# Varying a minibinder against a Klebsiella fimbrial protein

The surface this binder covers on its target, a fimbrial protein from Klebsiella, is an exposed strand edge flanked by hydrophobic side chains, together with a neighboring patch of sheet and loops. The 93-residue minibinder pairs its first strand with that edge and rests two helices on the patch.

Target sequence: TTPSQKTIKMDVTCPQGSVGNKLYYWFNPVNGTSSAGDGIIDNMITGTEAANNVGVIFKIDNKPIIFYDAETYSFDKAQASQNFTFTADYYRMSDNSAEVSSGHVKAMLEVVIQEE

Starting binder sequence: GLLINLFIKLQDADGGDEVDQSPADEEFDGEEIRTLLEKFAESILAAFPDITPEQEAKMREVVANAPDKATLAEHSIYLHAILRAAGLFRPHQ

In silico complex, binder last:
């Protein structure tokens, strides 16, 4: 973990008709990614105010979130209430620190919770 | 069945970084929406080299037909349409 890491807790409440059913949760980068399996979303900010070579990495259980994947993450039997957590942190897109600049960073993630 | 879409935004702010849920009825500016969908489609094409030219054409048609303005919820419909055009799996298709 790092000082900049943020933890996001997703509380899910279910209507009675959904209790006992399998729930999937899955993740789509709103502004895209260069890799589905690395958990990294590119910076939405462009131009001179943008932090260069900085993105945002999203993780569940300390592993990069696999985007576009509606099968890996689930609750096998939904309860009236349950939760999951994931983290977000800045990610340096270049090993050369001279190529990484300060500036503004924005990333947006869609989270879908869906009954089987 | 149950379907919930949530939008998580991470951005820098005065005095520190913020992680917020964005409301589903928040609107994007028109050019921003199509530009984001173009980047989303290009990201999928780079990530999945087995996508066929026919699938790519269907993905690009979704981008081309996107409106100038959309809420986040409406934008999600286009993201999912691009995934469907690409042949990517979903549990409730």
């Amino acid at each position: 973990t790092t000082p900049s890491q943020k933890t996001i807790k997703m509380d899910v409440t279910c209507p009675q008709g959904s209790v006992g059913n399998k729930l999937y949760y899955w993740f789509n980068p709103v502004n895209g990614t260069s890799s589905a399996g690395d958990g990294i979303i590119d910076n939405m900010i462009t131009g001179t105010e943008a932090a260069n070579n900085v993105g945002v990495i999203f993780k569940i259980d300390n592993k990069p979130i696999i985007f576009y994947d509606a099968e890996t993450y689930s609750f096998d039997k939904a309860q009236a209430s349950q939760n999951f957590t994931f983290t977000a942190d800045y990610y340096r897109m270049s090993d050369n620190s001279a190529e990484v600049s300060s500036g503004h960073v924005k990333a947006m993630l869609e989270v879908v919770i869906q009954e089987e | 069945g149950l379907l919930i879409n949530l939008f998580i935004k991470l951005q820098d702010a005065d005095g520190g970084d913020e992680v917020d849920q964005s409301p589903a009825d928040e609107e994007f500016d028109g050019e921003e929406i199509r530009t984001l969908l173009e980047k989303f489609a290009e990201s999928i094409l780079a990530a999945f080299p087995d996508i066929t030219p026919e699938q790519e054409a269907k993905m690009r048609e979704v981008v081309a037909n996107a409106p100038d303005k959309a809420t986040l919820a409406e934008h999600s419909i286009y993201l999912h349409a691009i995934l469907r055009a690409a042949g990517l799996f979903r549990p409730h298709q």

All structures here, and the outcomes judged from their interfaces, are computed rather than measured. Each round mutates the running best, initially the starting binder.

## Round 1: Glu32His

Glu32, in the binder's first helix, has no steady contact with the target. With histidine the design ranks higher and becomes the running best. His32 makes no lasting contact either, so direct contacts do not explain the gain.

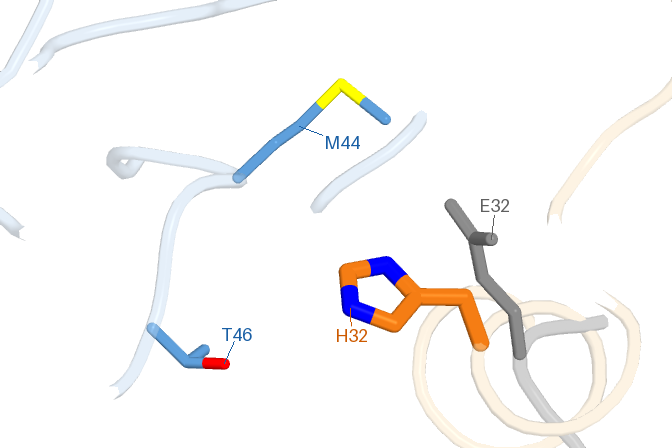
Glu32His near target Met44 and Thr46, with the old side chain gray, the new one orange and target residues blue. These views use one predicted model apiece and draw its polar contacts as dashes; the discussion ignores those that don't recur across predictions.

## Round 2: Phe89Ile

Binder loop residue Phe89 rests against target Trp26. The mutant is a poorer predicted binder. Isoleucine still reaches Trp26, but binder Arg90 loses its salt bridge to target Glu71, perhaps because the branched side chain repositions the loop.

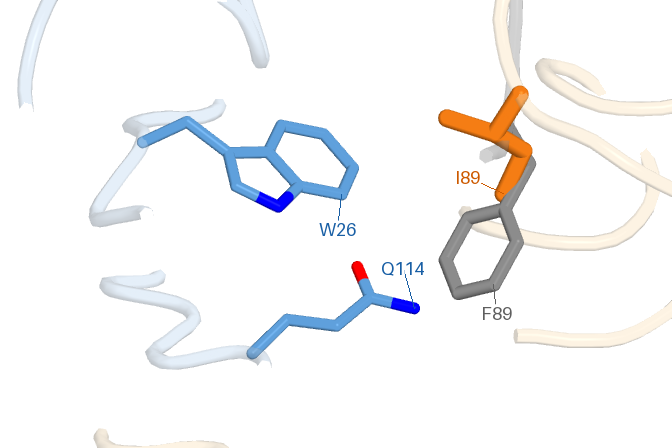
Phe89Ile with target Trp26 and Gln114.

## Round 3: Ile4Ala/Leu10Ile

In the binder's first strand, Ile4 pairs backbones with target Ile113, while Leu10 nestles among target Val56, Ala88 and Tyr90. This variant comes out far behind in the prediction. Both positions keep their backbone bonds, but Ile10 trades target Tyr90 for Phe58, and pairing rearranges at the binder's N-terminus. This round alone cannot separate the two mutations.

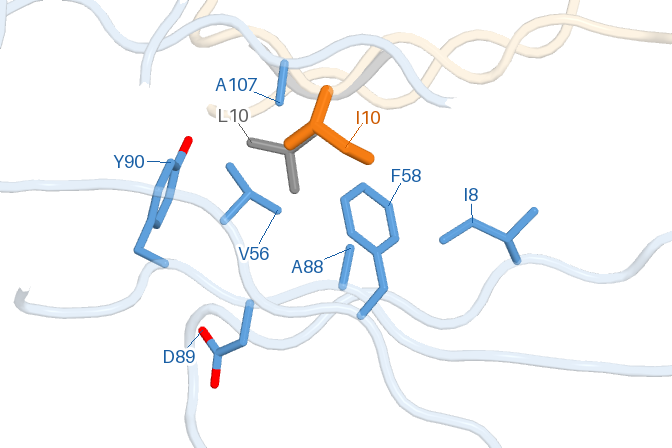
Leu10Ile among target Val56, Phe58, Ala88 and Tyr90.

## Round 4: Phe48Tyr

Phe48, in a binder loop, leans on target Tyr68. Adding a hydroxyl is expected to hurt. The ring contact survives, so the cost may be indirect: binder Ser43 loses its hydrogen bond to target Thr33, and binder Arg90 its salt bridge.

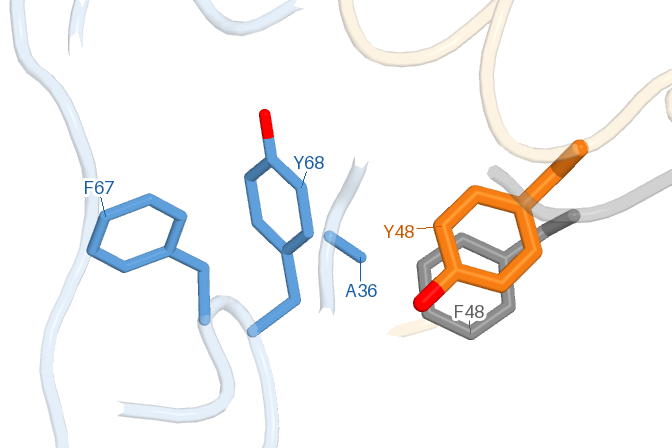
Phe48Tyr beside target Ala36, Phe67 and Tyr68.

## Round 5: Leu6Met

Binder strand residue Leu6 touches target Met10 and Val111. The methionine version ranks lower. It keeps the Met10 contact and the backbone bond to Val111 but no longer packs against Val111, which may be only part of the explanation.

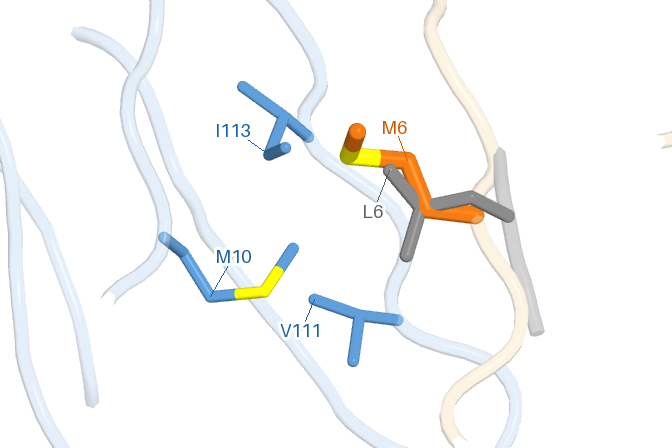
Leu6Met with target Met10, Val111 and Ile113.

## Round 6: Leu10Asn/Lys39Thr

Binder Leu10 fills the pocket of target Val56, Ala88 and Tyr90, while Lys39, in the binder's first helix, grazes target Asn31 and Gly32. The result is expected to be a much weaker binder. Thr39 stays peripheral, but Asn10 loses the pocket and its backbone bond to target Ala107, and the binder shifts. A polar amide probably suits this greasy pocket poorly, though neither mutation is tested alone.

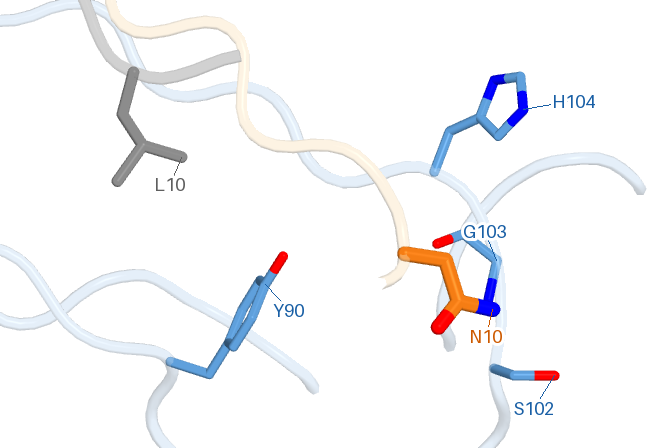
Leu10Asn near target Tyr90 and His104, with the old binder laid onto the new pose.

## Round 7: Ser43Gly

From the binder's first helix, Ser43 hydrogen-bonds to the backbone of target Thr33. Glycine comes out behind in the prediction. It only brushes target Thr33 and Tyr68, and the missing hydroxyl is a plausible cost in this background.

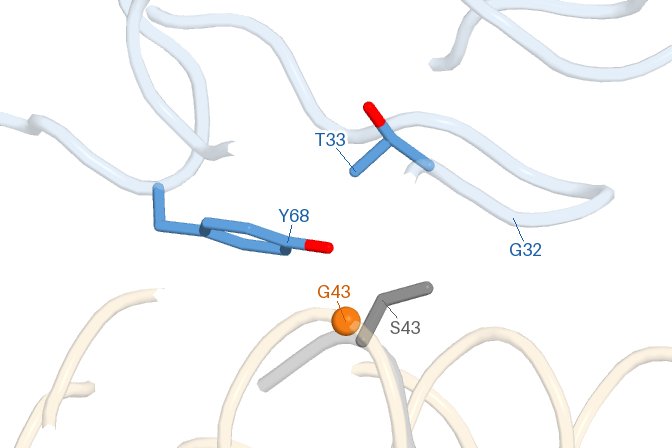
Ser43Gly beside target Gly32, Thr33 and Tyr68.

## Round 8: Phe7Tyr

Binder strand residue Phe7 lies against target Val30, Met108 and Glu110. Tyrosine ranks about level, so the running best keeps phenylalanine. The new ring has the same partners, suggesting that its hydroxyl is tolerated but adds little.

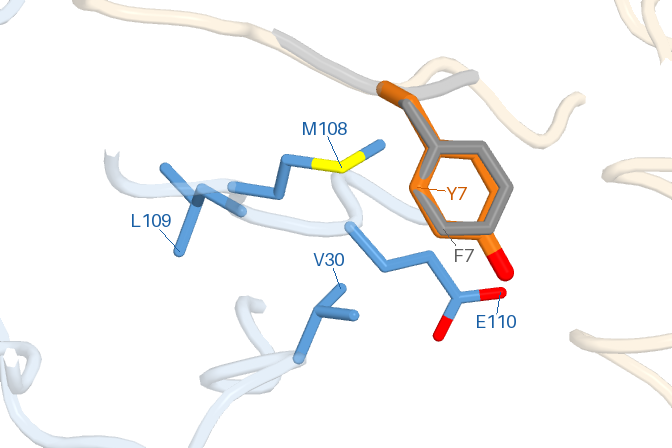
Phe7Tyr with target Val30, Met108 and Glu110.

## Round 9: Asn5Thr/Phe89Met

Binder strand residue Asn5 hydrogen-bonds to target Glu110 and touches Val112, while binder Phe89 meets target Trp26. The double mutant is a better predicted binder and is carried forward. Thr5 retains only packing against Glu110, and Met89 still meets Trp26. Threonine's preference for strands or methionine's flexibility could account for the gain.

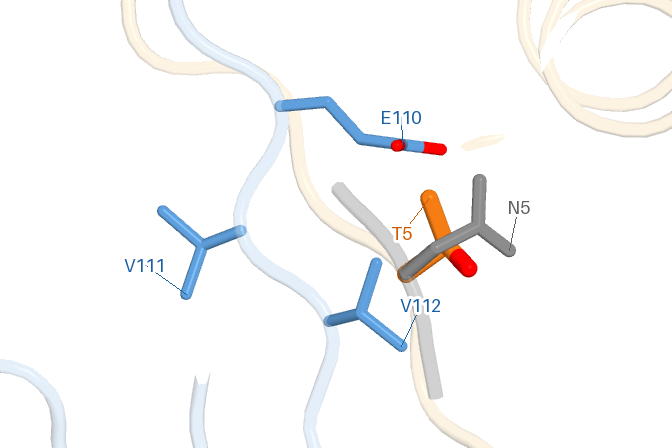
Asn5Thr alongside target Glu110, Val111 and Val112.

## Round 10: Leu6Gln

Binder Leu6 now touches target Met10 and pairs backbones with Val111. Glutamine is expected to help, and it joins the running best. It makes the same contacts, leaving the improvement unexplained.

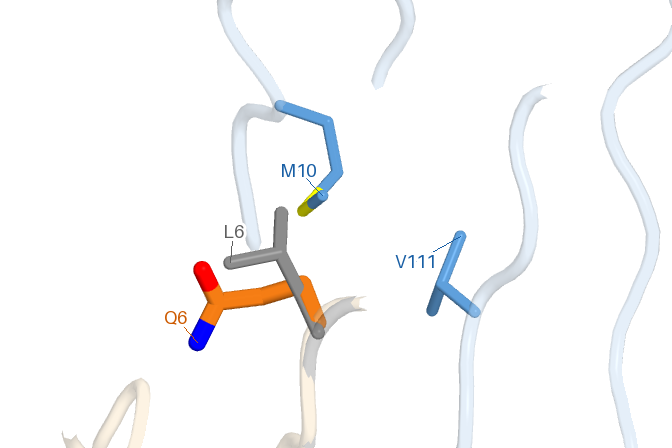
Leu6Gln with target Met10 and Val111.

## Round 11: Ile8Val/Leu10Tyr/Met89Arg

The binder's strand residue Ile8 touches the target's own Ile8, binder Leu10 occupies its pocket, and binder Met89 contacts target Trp26. The combination ranks lower. Val8 keeps its contacts, Tyr10 reaches further to target Ser4, Lys6 and Asp89, and Arg89 lets go of Trp26. A crowded pocket or the uncovered tryptophan could be responsible.

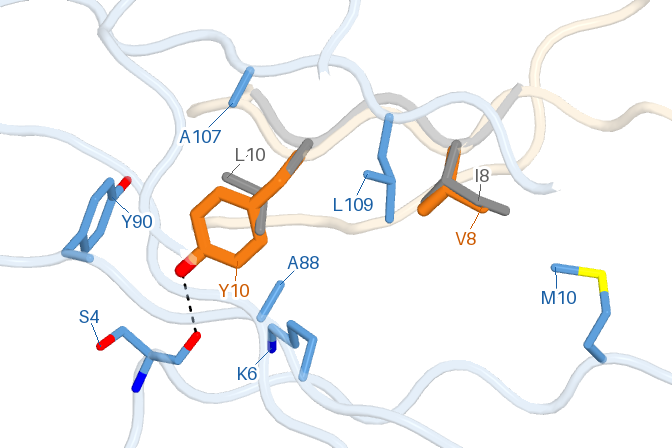
Leu10Tyr and Ile8Val amid target Ser4, Lys6, Ala88, Tyr90 and Leu109.

## Round 12: Leu10Ile

Binder Leu10, still against target Val56, Ala88 and Tyr90, now changes alone. The prediction is essentially unchanged, and leucine stays. Ile10 exchanges target Tyr90 for Phe58, apparently an even hydrophobic trade. This points to Ile4Ala as the likelier cause of the drop in round 3, although the backgrounds differ.

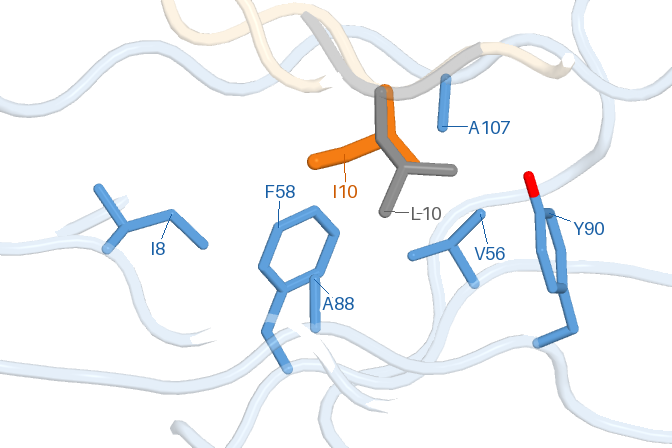
Leu10Ile surrounded by target Val56, Phe58, Ala88 and Tyr90.

## Round 13: Leu2Asn/Asp17Ile/Phe48Trp

In the binder's loops, Leu2 touches target Pro15 and Glu115, Asp17 hydrogen-bonds to target Tyr90, and Phe48 meets target Tyr68. This is a far poorer predicted binder. Asn2 adds a hydrogen bond to Glu115 but leaves Pro15, Ile17 touches Tyr90 without bonding, and Trp48 merely skims Tyr68. Several losses may be adding up.

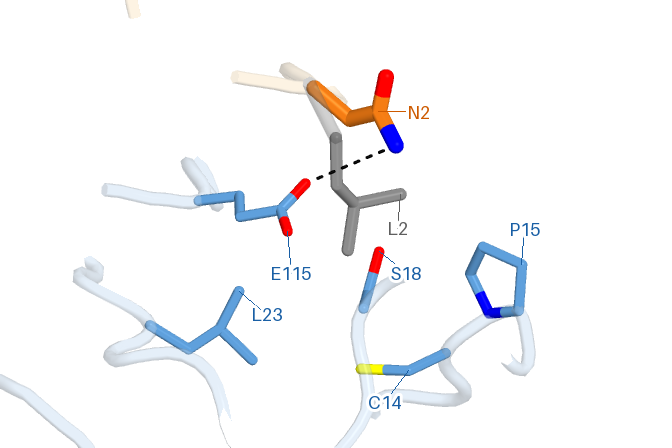
Leu2Asn near target Pro15 and Glu115.

## Round 14: Gln6Asn/Ile8Lys

Binder Gln6 and Ile8 sit against target Met10 and Ile8, respectively. Together the mutations are expected to hurt. Both new residues keep those partners and their backbone bonds, but placing lysine's charge in hydrophobic surroundings may be costly, as may shortening residue 6.

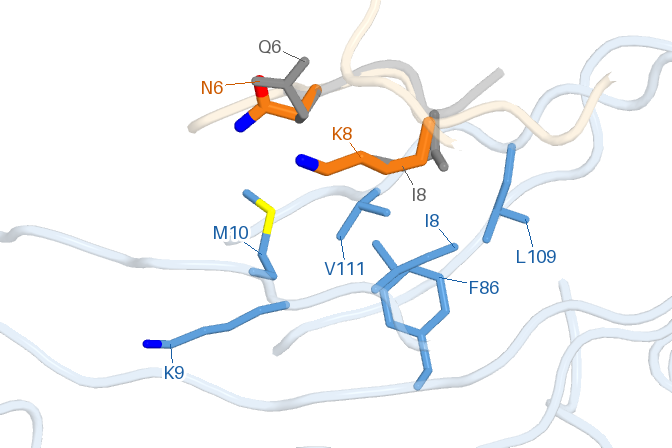
Ile8Lys and Gln6Asn with target Ile8, Met10, Leu109 and Val111.

## Round 15: Ile8Ala/Asp12Gln/Asp17Phe

Binder Ile8 contacts target Ile8, while in the following loop Asp12 hydrogen-bonds to target His104 and Val105, and Asp17 to target Tyr90. The variant ranks far lower. Ala8 loses its side-chain contact, Gln12 leaves His104, and Phe17 swaps its hydrogen bond for broad packing from target Lys6 to Val105. The added bulk apparently cannot make up for those losses.

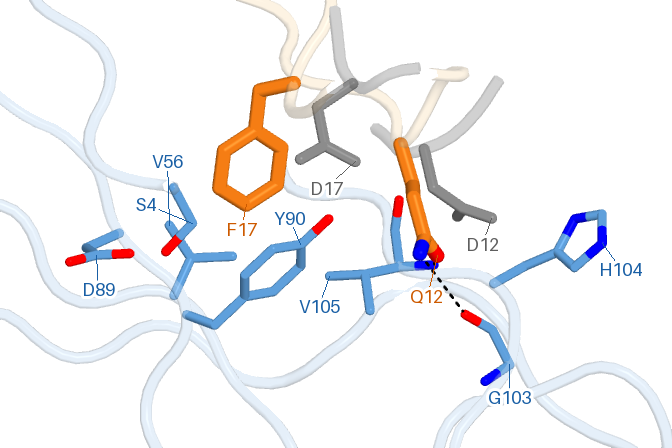
Asp12Gln and Asp17Phe near target Tyr90, His104 and Val105.

## Round 16: Leu2Trp

Binder Leu2 lies against target Pro15 and Glu115. The tryptophan variant is expected to be a weaker binder, even though it also reaches target Ser18, Leu23 and Ile113. Binder Gln21 loses its hydrogen bond to the backbone of target Lys9, so accommodating the large ring may disturb the fit elsewhere.

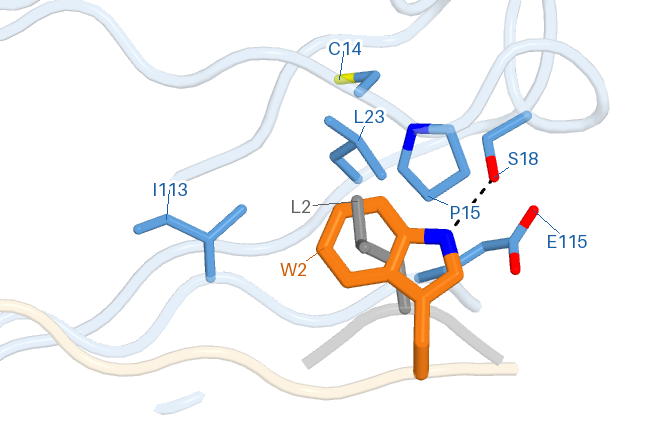
Leu2Trp among target Pro15, Ser18, Leu23, Ile113 and Glu115.

## Round 17: Leu10Ile/Leu36Met/Ser43Gly

Binder Leu10 sits in its pocket, while in the first helix Leu36 touches target Asn31 and Met44, and binder Ser43 bonds to target Thr33. The trio comes out ahead in the prediction and becomes the running best. Ile10 reaches target Phe58, Met36 keeps only Asn31, Gly43 loses the bond, and binder Glu18 gains a salt bridge to target Lys6. Singly, Leu10Ile is neutral and Ser43Gly unfavorable, so Met36 or the combination may be responsible.

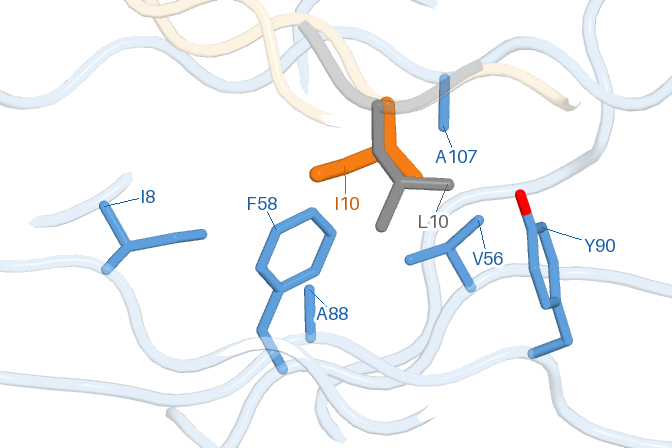
Leu10Ile with target Val56, Phe58 and Ala88.

## Round 18: Leu79His

Leu79, in the binder's third helix, rests on target Val30. Histidine is expected to hurt greatly. It touches target Val30 and Glu110, while binder His80 stops packing against Glu110. A polar ring probably suits this hydrophobic contact poorly and may disturb its neighbor.

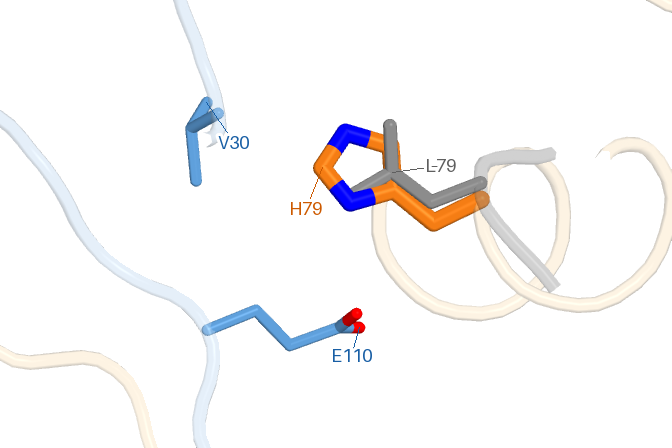
Leu79His beside target Val30 and Glu110.

## Round 19: Ile4Glu/Gln6Tyr/Ile44Val

Binder strand residues Ile4 and Gln6 touch target Ile113 and Met10, respectively, and Ile44 in the first helix meets target Tyr68. The mutant ranks lower and is dropped. Glu4 keeps only its backbone bond, Tyr6 additionally reaches Ile113, and Val44 retains Tyr68. Lost packing at position 4 may contribute, as may the loss of binder Glu18's salt bridge.

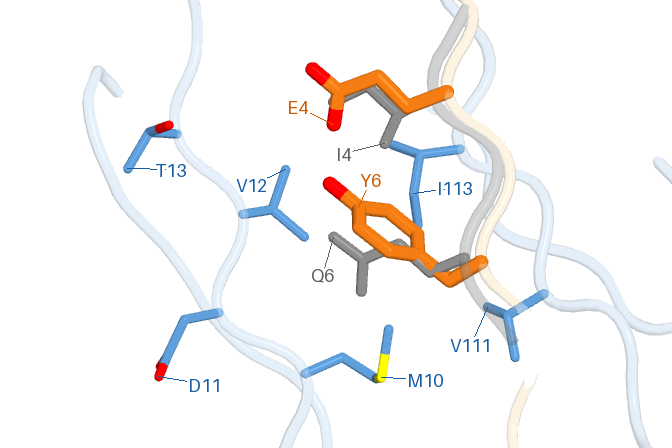
Gln6Tyr and Ile4Glu with target Met10, Val111 and Ile113.

## The overall best

The design from round 17 is a far better predicted binder than the start, and its interface is modelled with confidence. It carries Asn5Thr/Leu6Gln/Leu10Ile/Glu32His/Leu36Met/Ser43Gly/Phe89Met.

Final binder sequence: GLLITQFIKIQDADGGDEVDQSPADEEFDGEHIRTMLEKFAEGILAAFPDITPEQEAKMREVVANAPDKATLAEHSIYLHAILRAAGLMRPHQ

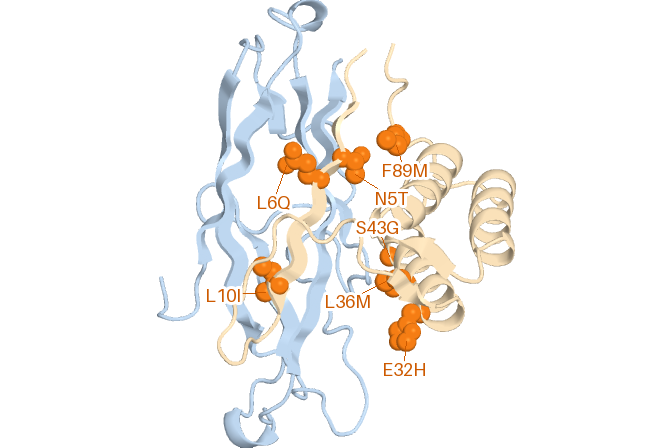
The final complex, with the target pale blue, the binder pale orange and side chains that differ from the start as orange spheres.

## What this target wants from a binder

The predictions favor an extended chain whose even positions, from 2 to 12, pair backbones with the target from Glu115 back to Val105. They prefer leucine or isoleucine in the pocket at binder position 10, leucine over tryptophan at 2, and glutamine over leucine or methionine at 6. Isoleucines at 4 and 8 and aspartates at 12 and 17 look worth keeping, though that evidence comes from combined mutations.

Beside the strand, the favored design covers target Val30 with binder Leu79, target Tyr68 with binder Phe40, Ile44 and Phe48, and target Trp26 with binder Leu83 and Met89. Binder His80 adds a hydrogen bond to target Glu110.

The predictions argue against putting polar or charged groups at these hydrophobic contacts, trimming the strand's isoleucines to alanine, or adding large aromatics simply to touch more of the target.